The target is a barstar (barnase inhibitor) domain-containing protein from Mycobacterium.

Target sequence: MNLNEFVSQAGDHGPCVGIHPSAASPVVAPAGIELRTIDGSHTKTLDALFEAFAEAWHFPPWFGRNSHAFDDFMRDLETMVNTATGRPPAPAYLTYITDAHLILADQPEAFSWFASCMPFYRDYYRDEANPPAAFGLLLSAPPDQLNEVRDRWLAVGIAVATVTV

Starting binder sequence: EFLTRSERRRLRFLRYANYLSENPDTSPADIEEMRADVERFIRELEAADPGALGDVDREALALARRLLRILAER

Backbone model:
Amino acid sequence: MNLNEFVSQAGDHGPCVGIHPSAASPVVAPAGIELRTIDGSHTKTLDALFEAFAEAWHFPPWFGRNSHAFDDFMRDLETMVNTATGRPPAPAYLTYITDAHLILADQPEAFSWFASCMPFYRDYYRDEANPPAAFGLLLSAPPDQLNEVRDRWLAVGIAVATVTV
Amino acid sequence: EFLTRSERRRLRFLRYANYLSENPDTSPADIEEMRADVERFIRELEAADPGALGDVDREALALARRLLRILAER
């Protein structure tokens, strides 16, 4: 599916995690969508992953690098974006992680928790946020790593879409 | 476990109090960001039906009101 189709179905009941099979082109956000890009090589531990998300999504200096603080601010992206940029609530919030095979590579025991956050935050933005929004995670990796990335997410019960950008 | 809204806010407001204690020179912009967040939470809970508030909601609201006074003095 293309990126617009991915965002639309992720804002409903479709997969909210997508894999981009080509690393050849940068991902450009559709108009009005908030997109942030994270280098997966900076997400190898929970602490590094929390810092990478905090930098990408403008978490404030009192952000604690722990799972409860991460959960709190990930369910408040409209405020983070508004404080940093002045932009109003967006129809979608999309995180793009490159080298996604490296996500929690040094703390693999934490991956199931991080992965389970994605559908939970998608359901939050669809059902609880006001106004409602789509939420999604887009992944890329070197071609020889894409099957391993897909299998890793499927192994913890998270559906993955193939997304052409 | 994923926390409820009031459980999240209670922990966030405790983080504000701790940050202010450790950083006596916190910038006016950061103070205003905290105040706006605390005031928004108070308005949301005050607009809710009083009978719908549980113990955690009331604890978070009490902490938010105390923190608002602390922020006003900075």

All structures and outcomes described here are computational predictions about the binding interface, not measurements.

With the starting binder as the template, what does E33Q in its second helix do?

Prediction: The mutation is predicted to be neutral, and the template is unchanged. Glutamine rests against target W62 just as glutamate does, suggesting that this contact does not need a charge.

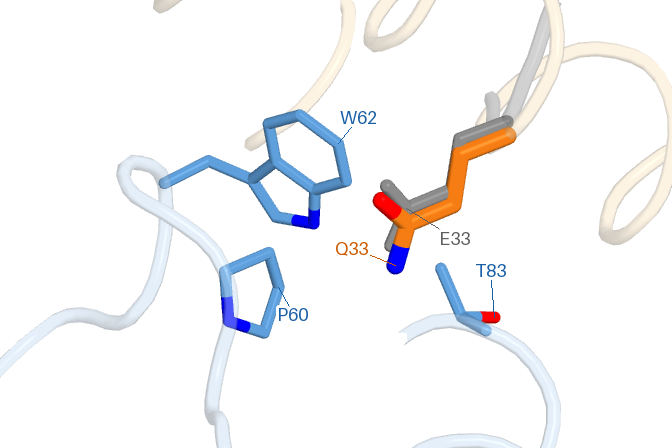
E33Q, with the old side chain in gray, the new one in orange and target P60, W62 and T83 in blue. These views use one predicted model apiece and draw its polar contacts as dashes; the text follows the consensus of the predictions, so the two can differ.

How does L11D, in the binder's first helix, fare?

Prediction: It is predicted to be tolerated, but is not kept. Leucine lies against target H68, whereas aspartate finds no lasting partner, so that contact appears dispensable.

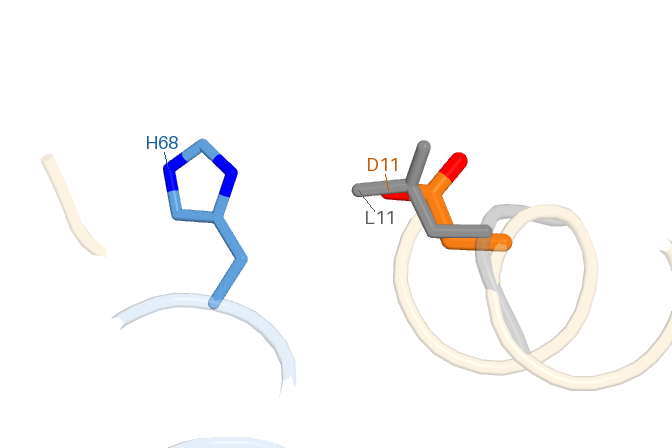
L11D beside target H68.

What happens with L3P in the binder's N-terminal loop?

Prediction: This design ranks lower than the template. Proline preserves the backbone hydrogen bond to target R75 but gives up leucine's contact with target H68. Binder F2 also loses target Y121, while binder R8 gains target D71. The rigid proline may keep the loop from settling as closely.

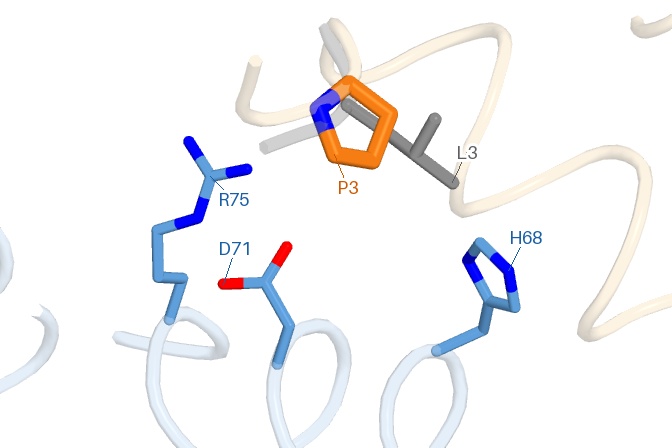
L3P with target H68, D71 and R75.

What is the effect of D30H in the second helix?

Prediction: It is predicted to be beneficial, and this design becomes the template. Aspartate touches only target W62, while histidine also reaches target P61, perhaps because its ring suits these ring-shaped side chains. Elsewhere, binder R8 picks up a contact with target D71.

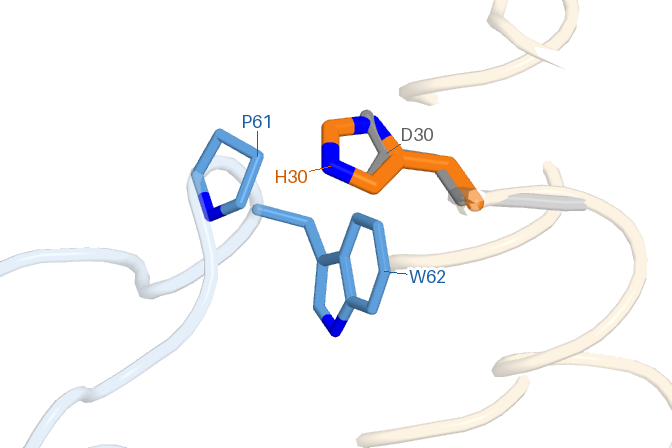
D30H next to target P61 and W62.

One turn along that helix, how does M34I compare?

Prediction: It is predicted to be highly damaging. Both side chains touch target W62, and binder F2 loses its contact with target D71. The contacts hardly explain so large an effect, though branched isoleucine may fit less easily than flexible methionine.

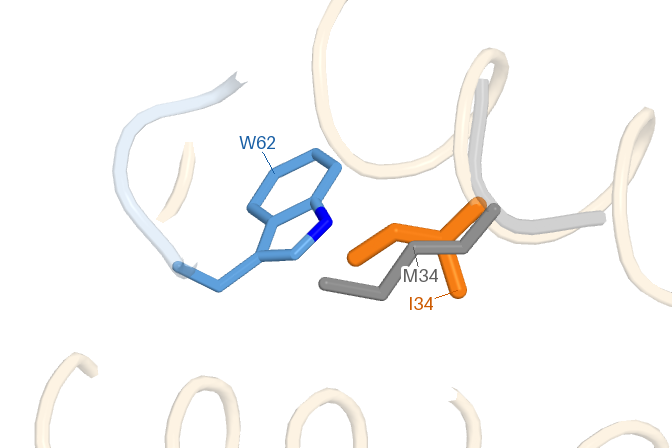
M34I beside target W62.

What comes of L14R/R15S/Y16A/E33Q, spanning both helices?

Prediction: The combination is predicted to be strongly advantageous and becomes the template. Binder position 14 has no steady target contact before or after. R15S gives up a salt bridge to target D72 and contact with target A69, leaving a serine that only grazes target W62. Binder A16 still touches W62, and Q33 retains target W62 and T83. The contacts do not explain the gain. Smaller residues at 15 and 16 might relieve crowding, but no single mutation can be credited.

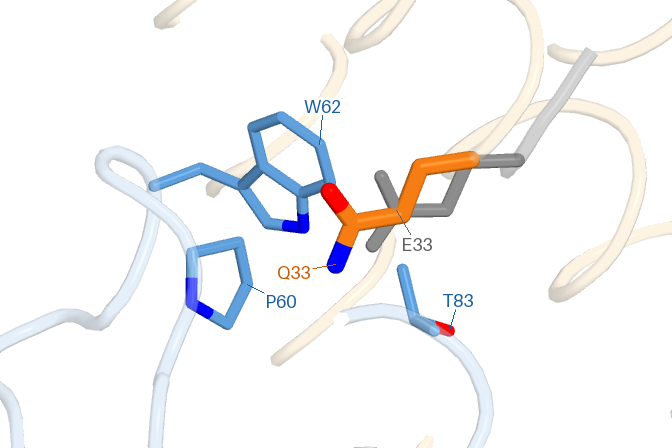
E33Q with target P60, W62 and T83.

How does the binder respond to E1Q/R8K/M34Q/R40F?

Prediction: The design ranks far lower, and cannot be placed reliably on the target. In the template, R8 lies against target D71 and forms a salt bridge with D72, M34 touches target W62, and E1 and R40 only brush the surface. Changes at 8 and 34 are thus plausible causes, though neither is isolated.

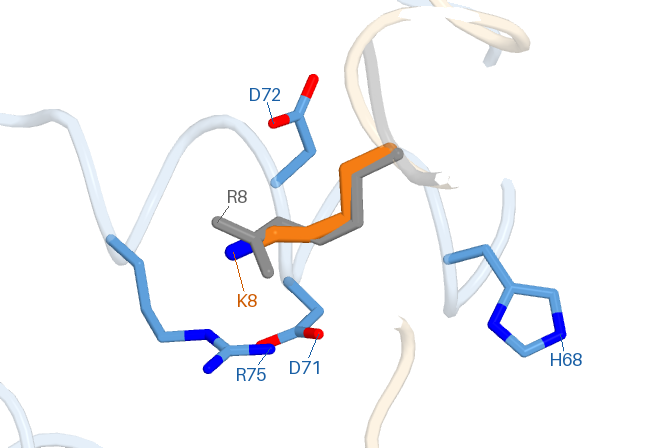
R8K, overlaid on the template's pose, with target H68, D71, D72 and R75.

What does R12I do in the first helix?

Prediction: It is predicted to destabilize the complex greatly. Arginine forms salt bridges with target D72 and D76 while resting on F73. Isoleucine touches target A69, D72 and F73 but cannot pair with the acids. Binder L11 gains target H68, and binder S15 gains a hydrogen bond to the backbone of target W62, yet these apparently cannot replace the lost charge pairing.

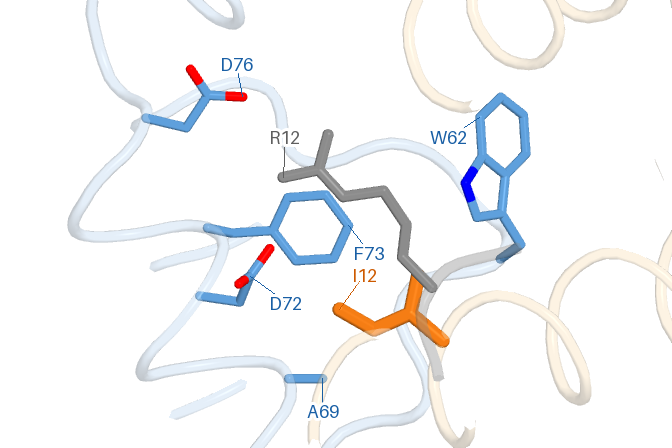
R12I among target W62, A69, D72, F73 and D76.

Does A16M, further along that helix, change anything?

Prediction: It is predicted to be neutral, so alanine stays. Either residue touches target W62, and binder L11 gains contact with target H68. Position 16 seems to have room for a longer, flexible side chain without profiting from it.

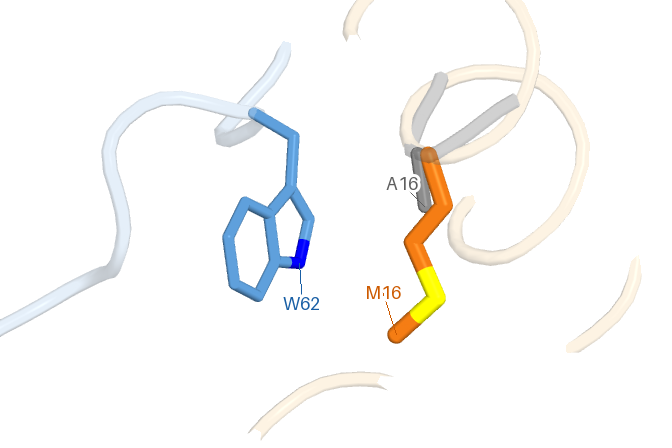
A16M next to target W62.

What follows from R12E?

Prediction: It is computed to be highly unfavorable, with no dependable binding arrangement. Glutamate puts a negative charge where arginine pairs with target D72 and D76, probably turning attraction into repulsion.

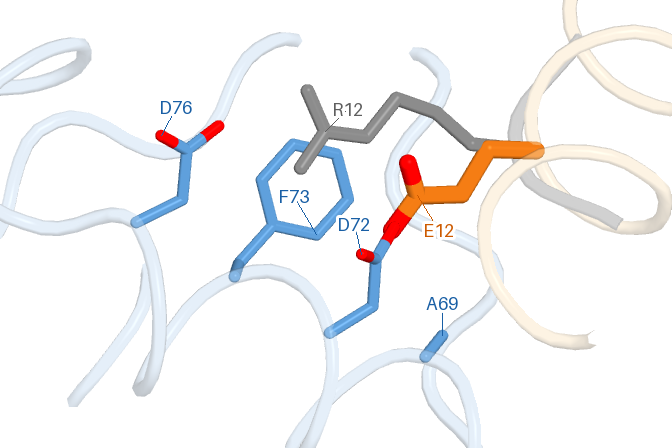
R12E, superimposed on the template's pose, with target A69, D72, F73 and D76.

Where does R9L, also in the first helix, rank?

Prediction: It ranks lower than the template. Binder R9 forms salt bridges with target D72 and D76, whereas leucine makes no sustained contact. Binder R12 now packs against D72 as well. The penalty is smaller than for R12I, suggesting that R9 plays a supporting role at this acidic patch.

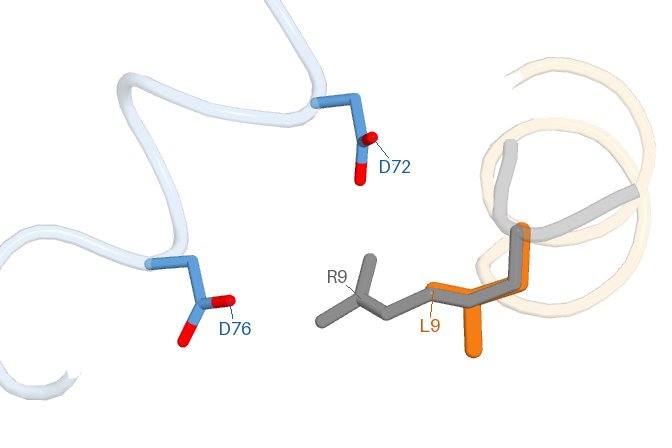
R9L with target D72 and D76.

What is the result of R8H/S15A/A16I/H30Y?

Prediction: The set is predicted to be strongly deleterious. The binder shifts, and H8 touches target D72 and F73 and hydrogen-bonds to D76, in place of arginine's salt bridge to D72. Binder positions 15, 16 and 30 all leave target W62, with Y30 only skimming target N130, and binder F2 loses target C117. The looser hold around W62 may contribute, but no one mutation can be blamed.

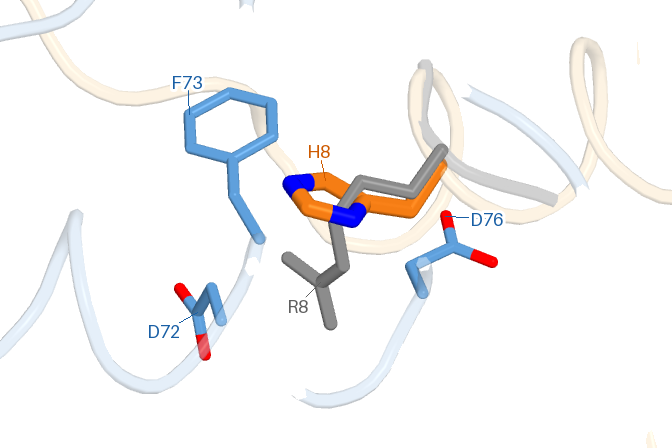
R8H, with the old binder overlaid on the new pose, near target D72, F73 and D76.

How does L20F in the first helix turn out?

Prediction: It is computed to be unfavorable. Leucine has no regular target contact, while phenylalanine reaches target W62, and binder L11 gains target H68. These added contacts do not explain the decline, though the larger ring might crowd its neighbors.

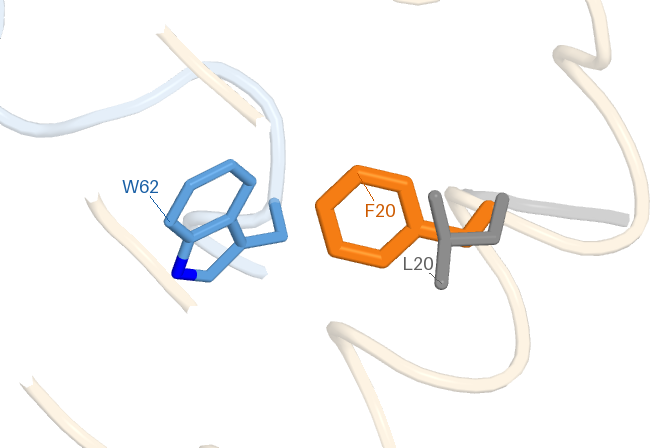
L20F beside target W62.

What about R9I/L11V/R12A/Y19R, all in the first helix?

Prediction: This design is predicted to be severely damaging to the complex, and its position on the target is uncertain. It removes the arginines that bridge target D72 and D76, the tyrosine lying on target P61 and W62, and a leucine that grazes target H68. The result agrees with the single mutations at 9 and 12, but leaves the effect of Y19R unknown.

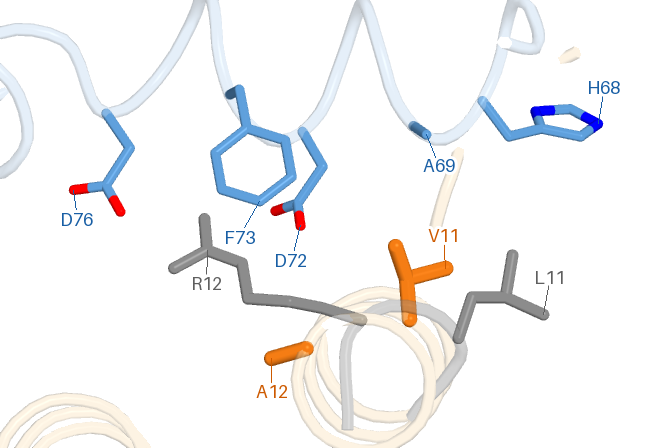
R12A/L11V, laid over the template's pose, with target H68, A69, D72, F73 and D76.

How does F2P/R8V/R9K/R40K affect the complex?

Prediction: It is predicted to destabilize the complex substantially. Proline loses the phenylalanine's contacts with target D71, C117 and F120, and binder L3 loses its backbone hydrogen bond to target R75. Binder V8 touches target D72 without a salt bridge. Since binder K9 keeps its salt bridges and K40 still brushes target T79, the loop and position 8 are the likelier causes.

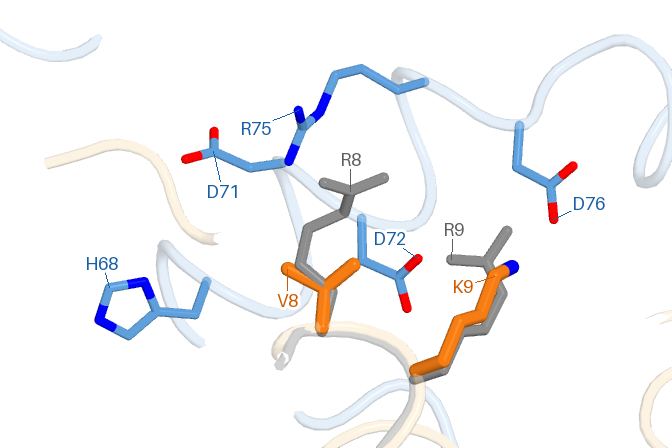
R8V/R9K with target H68, D71, D72, R75 and D76.

What does H30D do to the current template?

Prediction: The reversal is predicted to be tolerated, though histidine is retained. Aspartate keeps target W62 and loses P61, while binder L11 gains target H68. Histidine's earlier advantage appears to depend on the surrounding sequence.

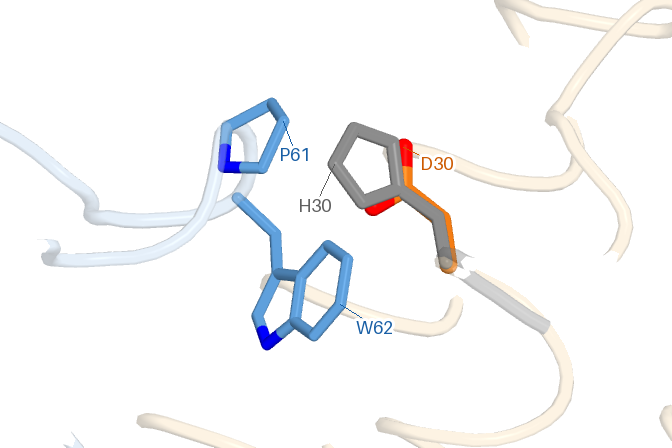
H30D next to target P61 and W62.

How does S15R/A16Y/H30D/Q33E compare?

Prediction: It ranks far lower. Every mutated position touches target W62, and binder position 30 loses target P61 as L11 gains target H68, so the contacts reveal little. This is the starting binder plus L14R, meaning that L14R alone does not deliver the earlier gain. Single exchanges at 30 and 33 can be neutral, which points tentatively to the bulky R15 and Y16.

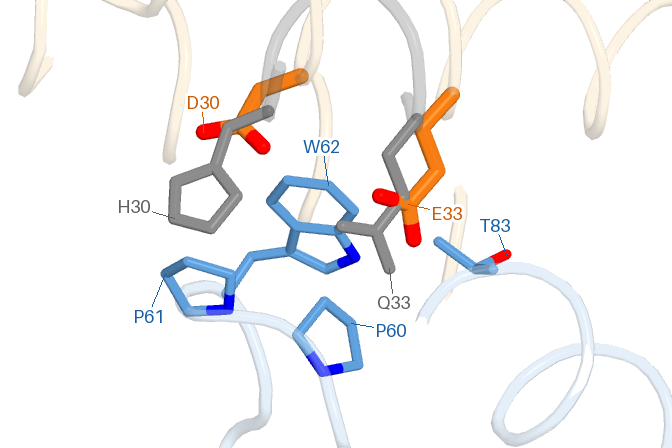
Q33E/H30D with target P60, P61, W62 and T83.

What happens with R8K/R9W/R12T/R40V?

Prediction: The design is computed to be very unfavorable, and no trustworthy placement emerges. Of the binder positions that pair with target D72 or D76, only 8 remains positive. Because binder R40 has only a glancing contact with target T79, lost charge on the first helix is the more likely explanation.

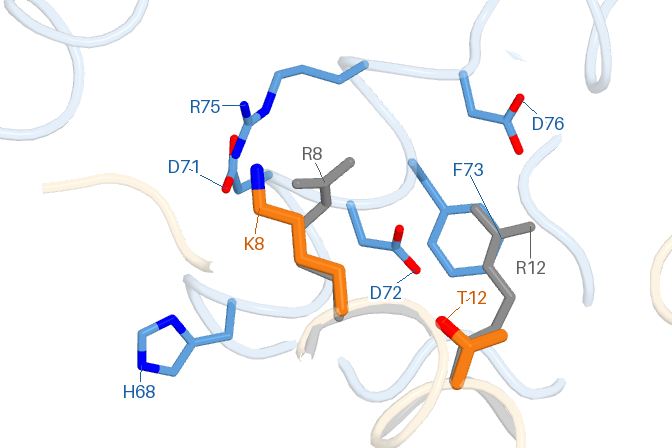
R8K/R12T, overlaid on the template's pose, with target H68, D71, D72, F73, R75 and D76.

What is the effect of H30M?

Prediction: It is predicted to be neutral, and the template stands. Methionine touches target P61 but no longer W62, suggesting that position 30 can spare either contact in this background.

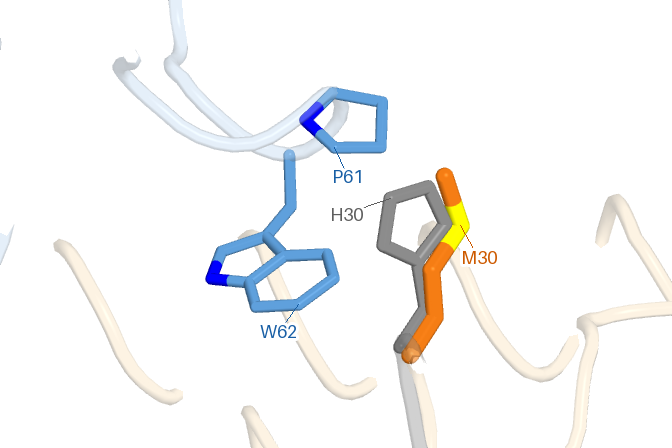
H30M beside target P61 and W62.

The best design overall carries L14R/R15S/Y16A/D30H/E33Q and ranks far higher than the starting binder.

Final binder sequence: EFLTRSERRRLRFRSAANYLSENPDTSPAHIEQMRADVERFIRELEAADPGALGDVDREALALARRLLRILAER

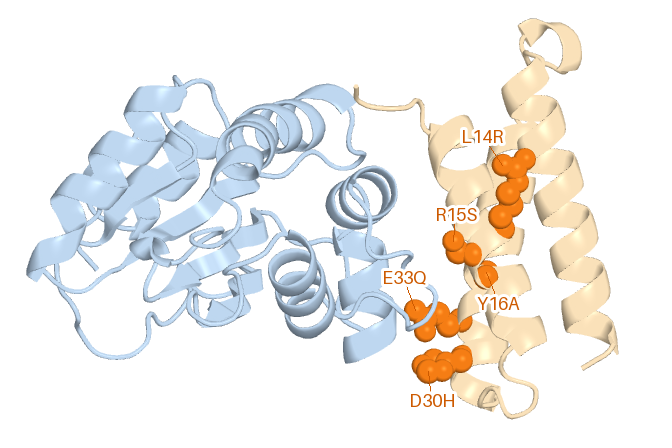
The final complex, with the target in pale blue, the binder in pale orange and side chains that differ from the start as orange spheres.

What does this target want from a binder?

The predictions favor positive side chains facing target D72 and D76. Arginine at binder position 12, which also rests on target F73, has the strongest support, followed by R9. Binder R8 pairs with D72 too, but is changed only alongside other residues. In the binder's loop, they favor keeping F2 against target D71, C117 and F120, and L3 against target H68 with its backbone bonded to R75.

Around target P61 and W62, fit appears to matter more than added bulk. The favored binder keeps methionine at 34, leucine at 20 and a tyrosine at 19 that is never tested alone. It pairs serine at 15 with alanine at 16, where methionine is also tolerated, while positions 11, 30 and 33 allow some variation. The predictions argue against hydrophobic replacements at 9 or 12, an acid at 12, proline in the N-terminal loop, isoleucine at 34, phenylalanine at 20 and probably the bulky pairing of R15 with Y16.